Side-chain changes in a minibinder against the TnpV protein

The target was the TnpV protein from Bacillota: MREISYSQNGEYQIPDISLEETRGTIGKYGMMRKEYLRNHKVARFNILTLQNRLDSHLMEIDSQARQRVDNLMNELLEKDPAPDKMADGMAWTRHMNQIKAQAEELVIQEIIYS

The starting design was a helical minibinder of 72 residues: SRHVDEMKAIADNPDLTEDEKMDRADEAIAEIVKAIREAEASGDTGKARENRRLLRKGLGYLFAVLLGLNPQ

The predicted pose of the binder on its target:
């Protein structure tokens, strides 16, 4: 079932069926970027919305953020390897979550809140 | 009107890209919003209302220029 999204504009609420896949590809980083723009970059948010460029911007940011998180996680794991998953799965999970949280904190500052 | 004049100067500056105009405009907006919040905190509702009016005026001009409309 396709999700319907709306452009953020008080005068123009357009059902965005053709962007259903866009909504599906806009993950948590894209949604965080949207909220950031709406609250802290009012001019940019409104112009992108009125020009119908907001969704493509959010898709690009989400893709960039995901790729950066993955790259940072690899770098952090090289310096601080995870324990053996087979020997202690809970320790492995805690370590991987810590690594991801560290990477995400950097990406949020570098890409999402910029 | 200092804030409005600033917004018009940003919008009309031929040396700024659209992206730079949006960045400069958001910086100006942040200053006006700060002034509004300070006026509200001090109970000066008149100043807060005037700053909101000026913000709306400046943004309207910028949006008209960036969207290719006839600004006032």

The site was a short, mostly helical stretch of the target, where hydrophobic V42, A43, I47 and L50 lay among positively charged K41 and R44 and polar N46 and Q51. The binder's second helix faced it with acidic E18, D19, D23 and D26 and hydrophobic M22 and I29, while its third helix supplied F63, L66 and L67. Every structure and every effect on binding described here was computed, and none was measured. Each mutant was made from the best design so far and compared with it.

The D19V substitution, in the binder's second helix, was predicted to reduce affinity for the target. D19 had formed a salt bridge and a backbone hydrogen bond with target R44. Valine has no charge to offer arginine and is a poor helix former, either of which may have mattered. The mutant could not be placed reliably on the target and was set aside.

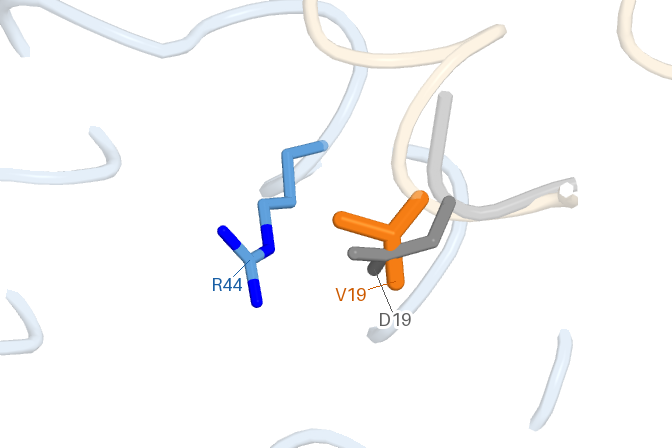
D19V beside target R44, with the old side chain in gray, the new one in orange and the target residue in blue. Only one of the repeated predictions is pictured each time, with dashes for its possible hydrogen bonds; a bond that most other predictions lack is treated as absent in the text.

The M22D/F63Y variant's predicted engagement with the target faded sharply. Binder M22 had rested against target R44 and I47, and binder F63 against target A43, N46 and I47. The changes brought a charge and a hydroxyl into this largely hydrophobic patch, where shedding their water would probably be costly. No dependable binding arrangement emerged, and the loss could not be assigned to either change alone.

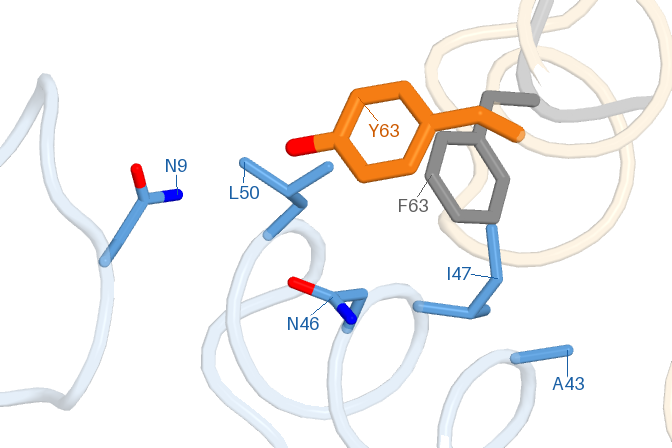
F63Y laid onto the earlier design's pose, near target A43, N46, I47 and L50.

Following E18R/F63L, the target was expected to be bound about as well as by the starting design. Binder E18 had hydrogen-bonded to target Q51, whereas R18 only grazed that residue and I47. Binder L63 kept contact with target N46 and I47 but did not reach A43. Nearby, binder M22 and L59 met target A43 and binder L67 met target I47, while binder I29 left target A43 and binder D26 lost its bond to the target's R44 backbone. Gains and losses may have cancelled, and the pair was not kept.

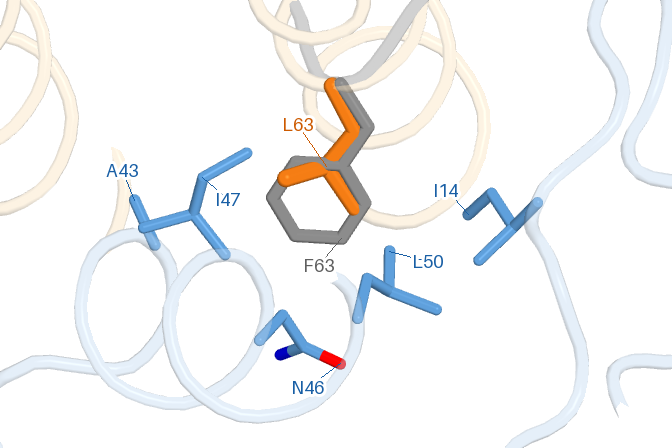
F63L with the old binder laid onto the new pose, near target A43, N46, I47 and L50.

The L62I substitution, in the third helix, was computed to be about neutral with respect to affinity. Binder L62 had only brushed target A43, and isoleucine made no lasting contact. Reshaping so marginal a side chain apparently mattered little, and leucine stayed.

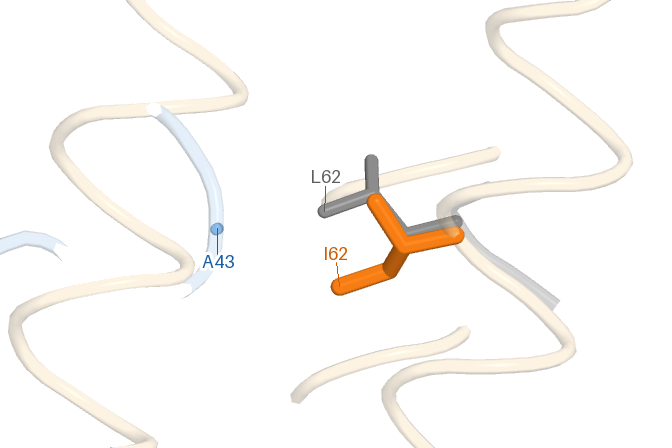
L62I beside target A43.

The D19L variant's modelled engagement with the target weakened, and its position on the target was uncertain. Leucine suits a helix better than valine does, yet it also fared worse than aspartate. This pointed to the missing salt bridge with target R44, more than to helix stability, as the problem the two mutants shared.

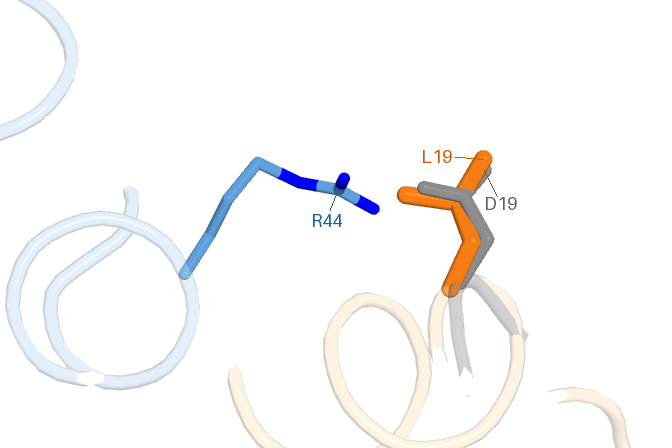
D19L laid onto the earlier design's pose, beside target R44.

Following E18R alone, the target was predicted to be bound less well than by the starting design, which remained the best so far. The change removed the glutamate that had hydrogen-bonded to target Q51 and put a long, positive side chain near an already positive site. Either could explain the loss, though no trustworthy complex was available to show the new contacts.

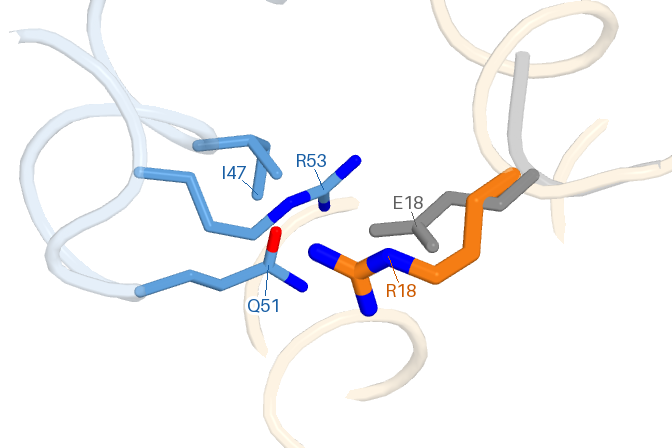
E18R laid onto the earlier design's pose, near target I47, Q51 and R53.

The F63L substitution alone enhanced predicted affinity and was carried forward. Where phenylalanine had lain against target A43, N46 and I47, leucine lay against N46, I47 and L50. Binder L59 now reached target A43, and binder L67 reached target I47, so the smaller side chain probably let the third helix settle more snugly. In hindsight, E18R/F63L looked like a helpful change masked by a harmful one.

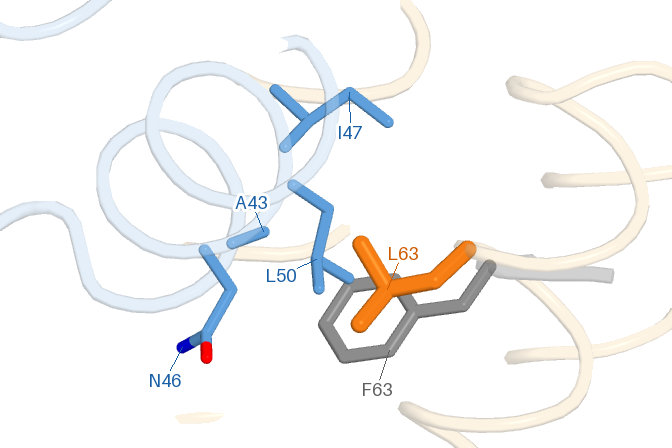
F63L among target A43, N46, I47 and L50.

The M22E/D26R variant's computed engagement with the target fell steeply, leaving no credible bound arrangement. Binder D26 had sat against target K41 and A43 and hydrogen-bonded to the backbone of target V42, A43 and R44. A carboxylate suits the backbone amides exposed at the start of a helix, and the arginine side chain cannot accept such bonds. Glutamate at binder position 22 also put a charge where methionine had covered target I47. Both changes were plausible causes, and both were dropped.

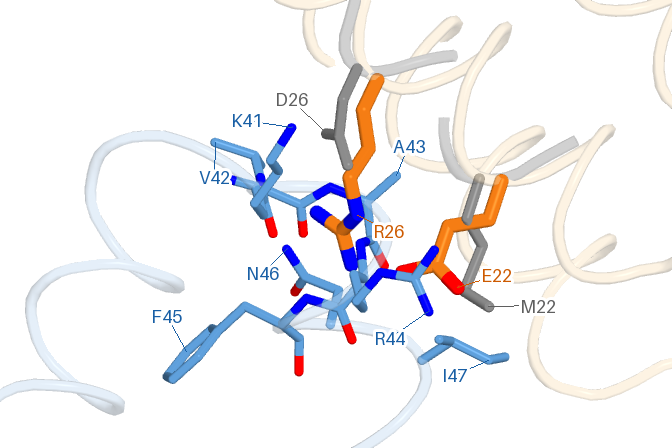
D26R and M22E laid onto the earlier design's pose, along target K41 to I47.

Following V33Q/L54A, the target was expected to be bound far better than by the best design so far, and both changes were kept. Neither binder V33, in the second helix, nor L54, in the third, had made steady contact with the target. Afterwards Q33 lightly touched target N39 and V42, and A54 still had no steady partner there. These contacts did not explain so large a gain. A polar group at the rim or altered packing between the binder's helices may have helped, but neither change was tested alone.

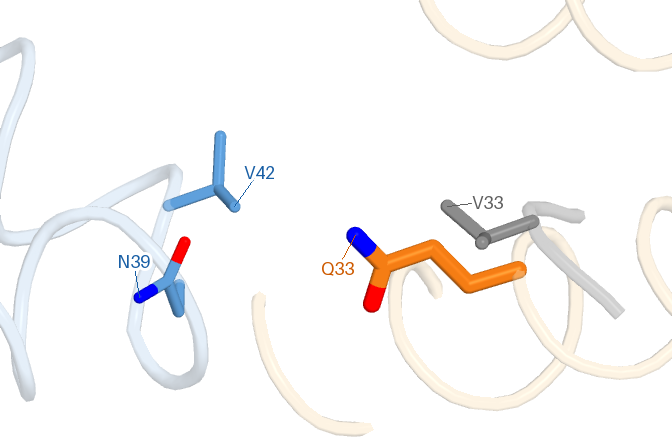
V33Q near target N39 and V42.

The S42A substitution, in the binder's second helix, left predicted affinity about the same and was not adopted. Neither serine nor alanine engaged the target consistently. Alanine generally favors helices, but any such benefit did not show at this distance from the site.

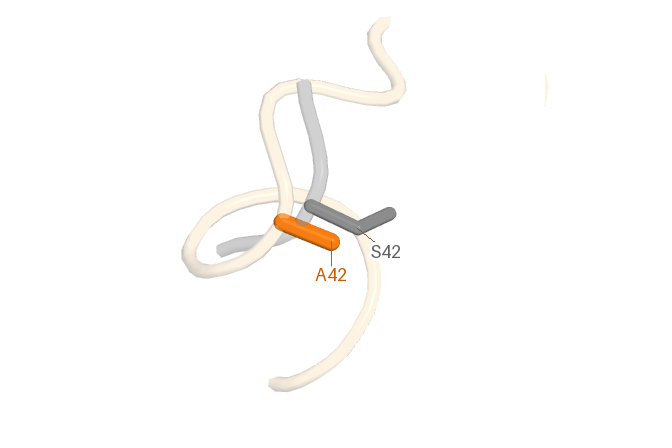
S42A in the binder, with no target residue close enough to be drawn.

The L63F variant's engagement with the target was predicted to fade, so leucine was retained. In this background binder L63 had contacted target N46 and I47. Phenylalanine touched both and target L50 as well, but binder L67 lost its contact with target I47. The reversal supported the idea that a bulky ring here hindered the packing of its neighbors.

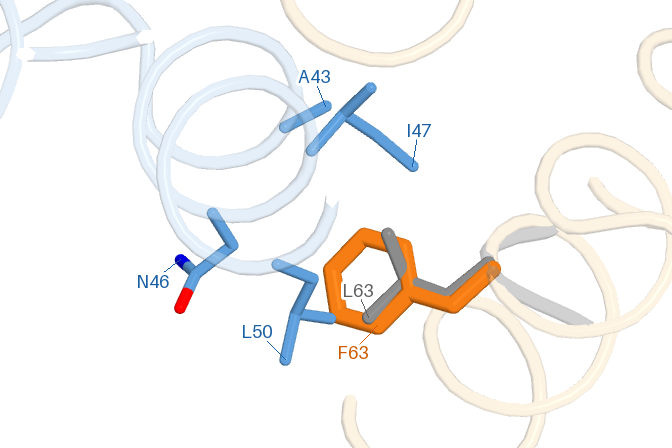
L63F with the old binder laid onto the new pose, near target A43, N46, I47 and L50.

Following M22I, the target was predicted to be bound better than by the best design so far, and the change was carried forward. Isoleucine preserved methionine's contacts with target R44 and I47 and added A43, although binder D19 lost its backbone hydrogen bond to target R44. The branched, less flexible side chain probably filled this hydrophobic spot well enough to outweigh that loss.

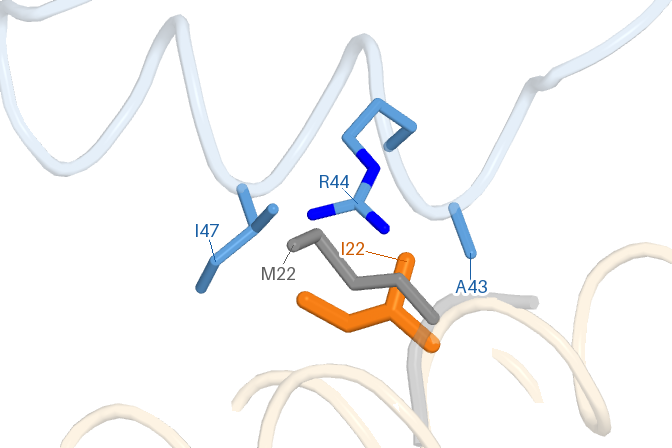
M22I against target A43, R44 and I47.

The D19E substitution was roughly neutral with respect to computed affinity, and aspartate stayed. Glutamate formed a salt bridge with target R44 just as aspartate had. Set beside the valine and leucine mutants, this suggested that negative charge mattered more at binder position 19 than exact length.

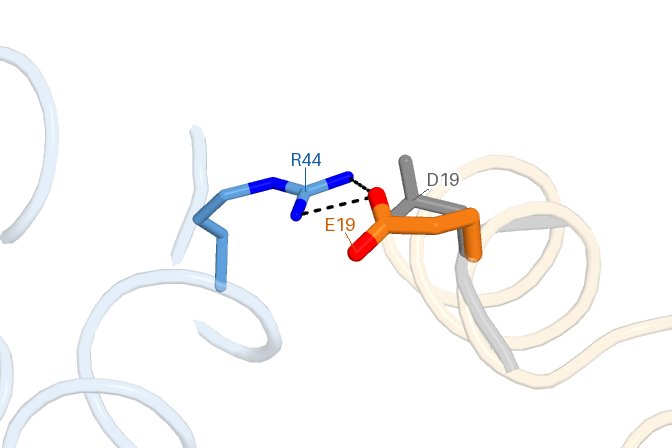
D19E beside target R44.

The S42A variant's modelled engagement, now with I22 present, remained steady. Binder position 42 again had no persistent target contact with either side chain, consistent with its lying outside the interface, and serine was left in place.

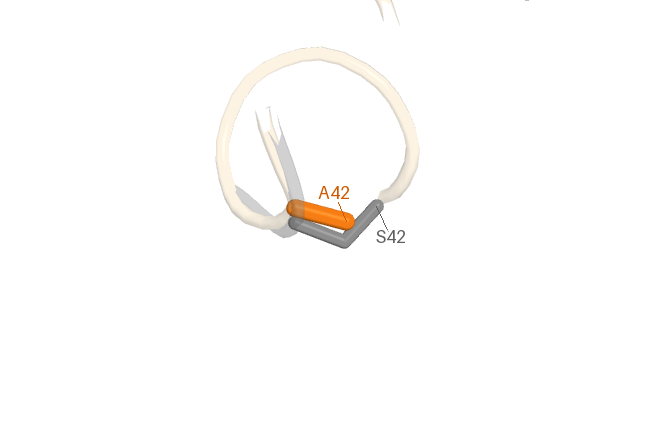
S42A in the binder, with no target residue near enough to appear.

Following L66M, in the third helix, the target was expected to be bound about as well as before. Binder L66 had leaned on target I47, which methionine only skimmed. The looser contact had no clear cost, perhaps because binder I22, L63 and L67 also surrounded that residue. The change was not kept.

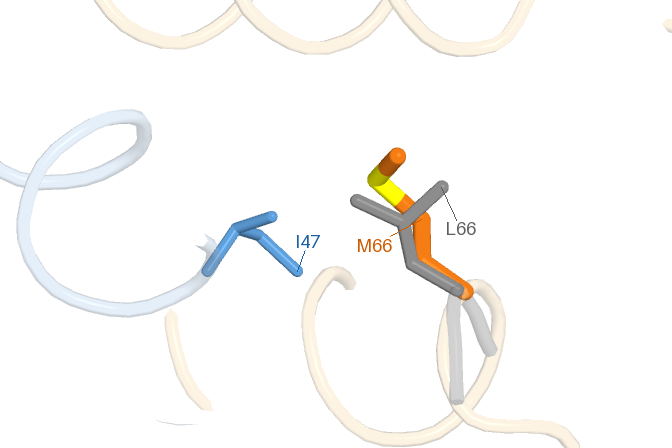
L66M beside target I47.

The I22R/L63F double substitution greatly reduced predicted affinity, and the mutant found no convincing seat on the target. Binder I22 had fitted against target A43, R44 and I47, and binder L63 against target N46, I47 and L50. Arginine would bring positive charge into a hydrophobic spot beside target R44, and phenylalanine had already been unfavorable alone. Both probably contributed, although arginine was not tested separately.

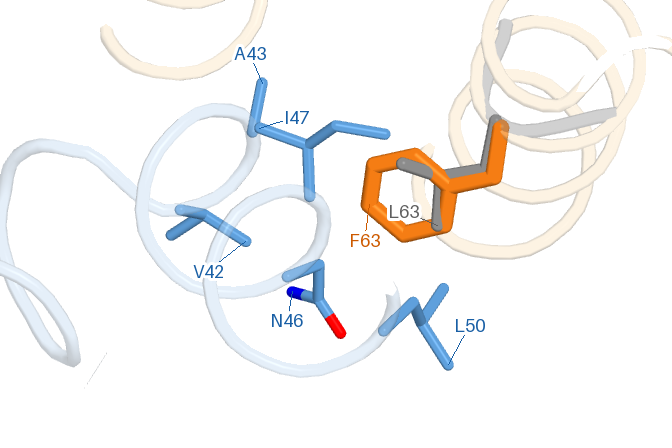
L63F laid onto the earlier design's pose, near target V42, A43, N46, I47 and L50.

The D23Q variant's predicted engagement with the target held about steady, and the change was not taken up. Binder D23, in the second helix, had formed a salt bridge with target R44, whereas glutamine made only glancing contact with target K41 and R44. This bridge seemed dispensable, possibly because binder D19 still paired with the same arginine.

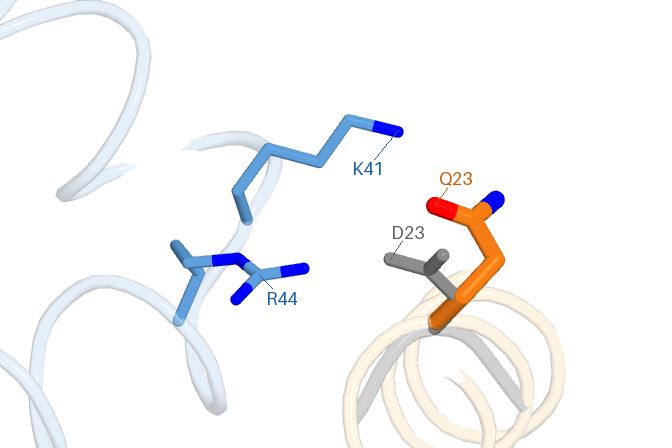
D23Q near target K41 and R44.

The best design overall carried M22I/V33Q/L54A/F63L and was predicted to bind far better than the starting design, with a confidently modelled interface. Its sequence was: SRHVDEMKAIADNPDLTEDEKIDRADEAIAEIQKAIREAEASGDTGKARENRRALRKGLGYLLAVLLGLNPQ

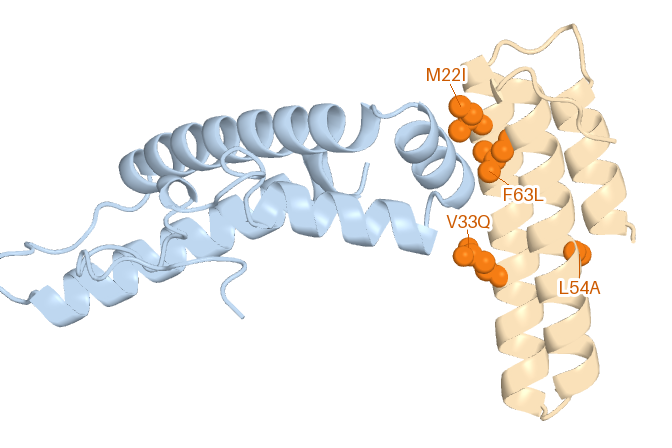
The whole final complex, with the target in pale blue, the binder in pale orange and the side chains that differ from the start as orange spheres.

Against this target, the predictions favored compact hydrophobic side chains over target A43, I47 and L50. Isoleucine at binder position 22 and leucine at 63 each improved predicted binding as single changes, with binder L59, L66 and L67 completing the patch and I29 covering target V42. The predictions also favored binder Q33 and A54 as a pair. In the final model Q33 hydrogen-bonded to the backbone of target N39, though its share of the gain remained unknown.

Around that patch, the favored designs offered acidic side chains: glutamate at binder position 18 for target Q51, aspartate or glutamate at 19 for target R44, and aspartate at 26 for the target backbone from V42 to R44, although that position was never changed alone. Binder positions 23, 42, 62 and 66 tolerated the changes tried. The predictions argued against a hydrophobic residue at binder position 19, arginine at 18 and an aromatic ring at 63, and, on the evidence of double mutants only, against a charge of either sign at 22 or arginine at 26.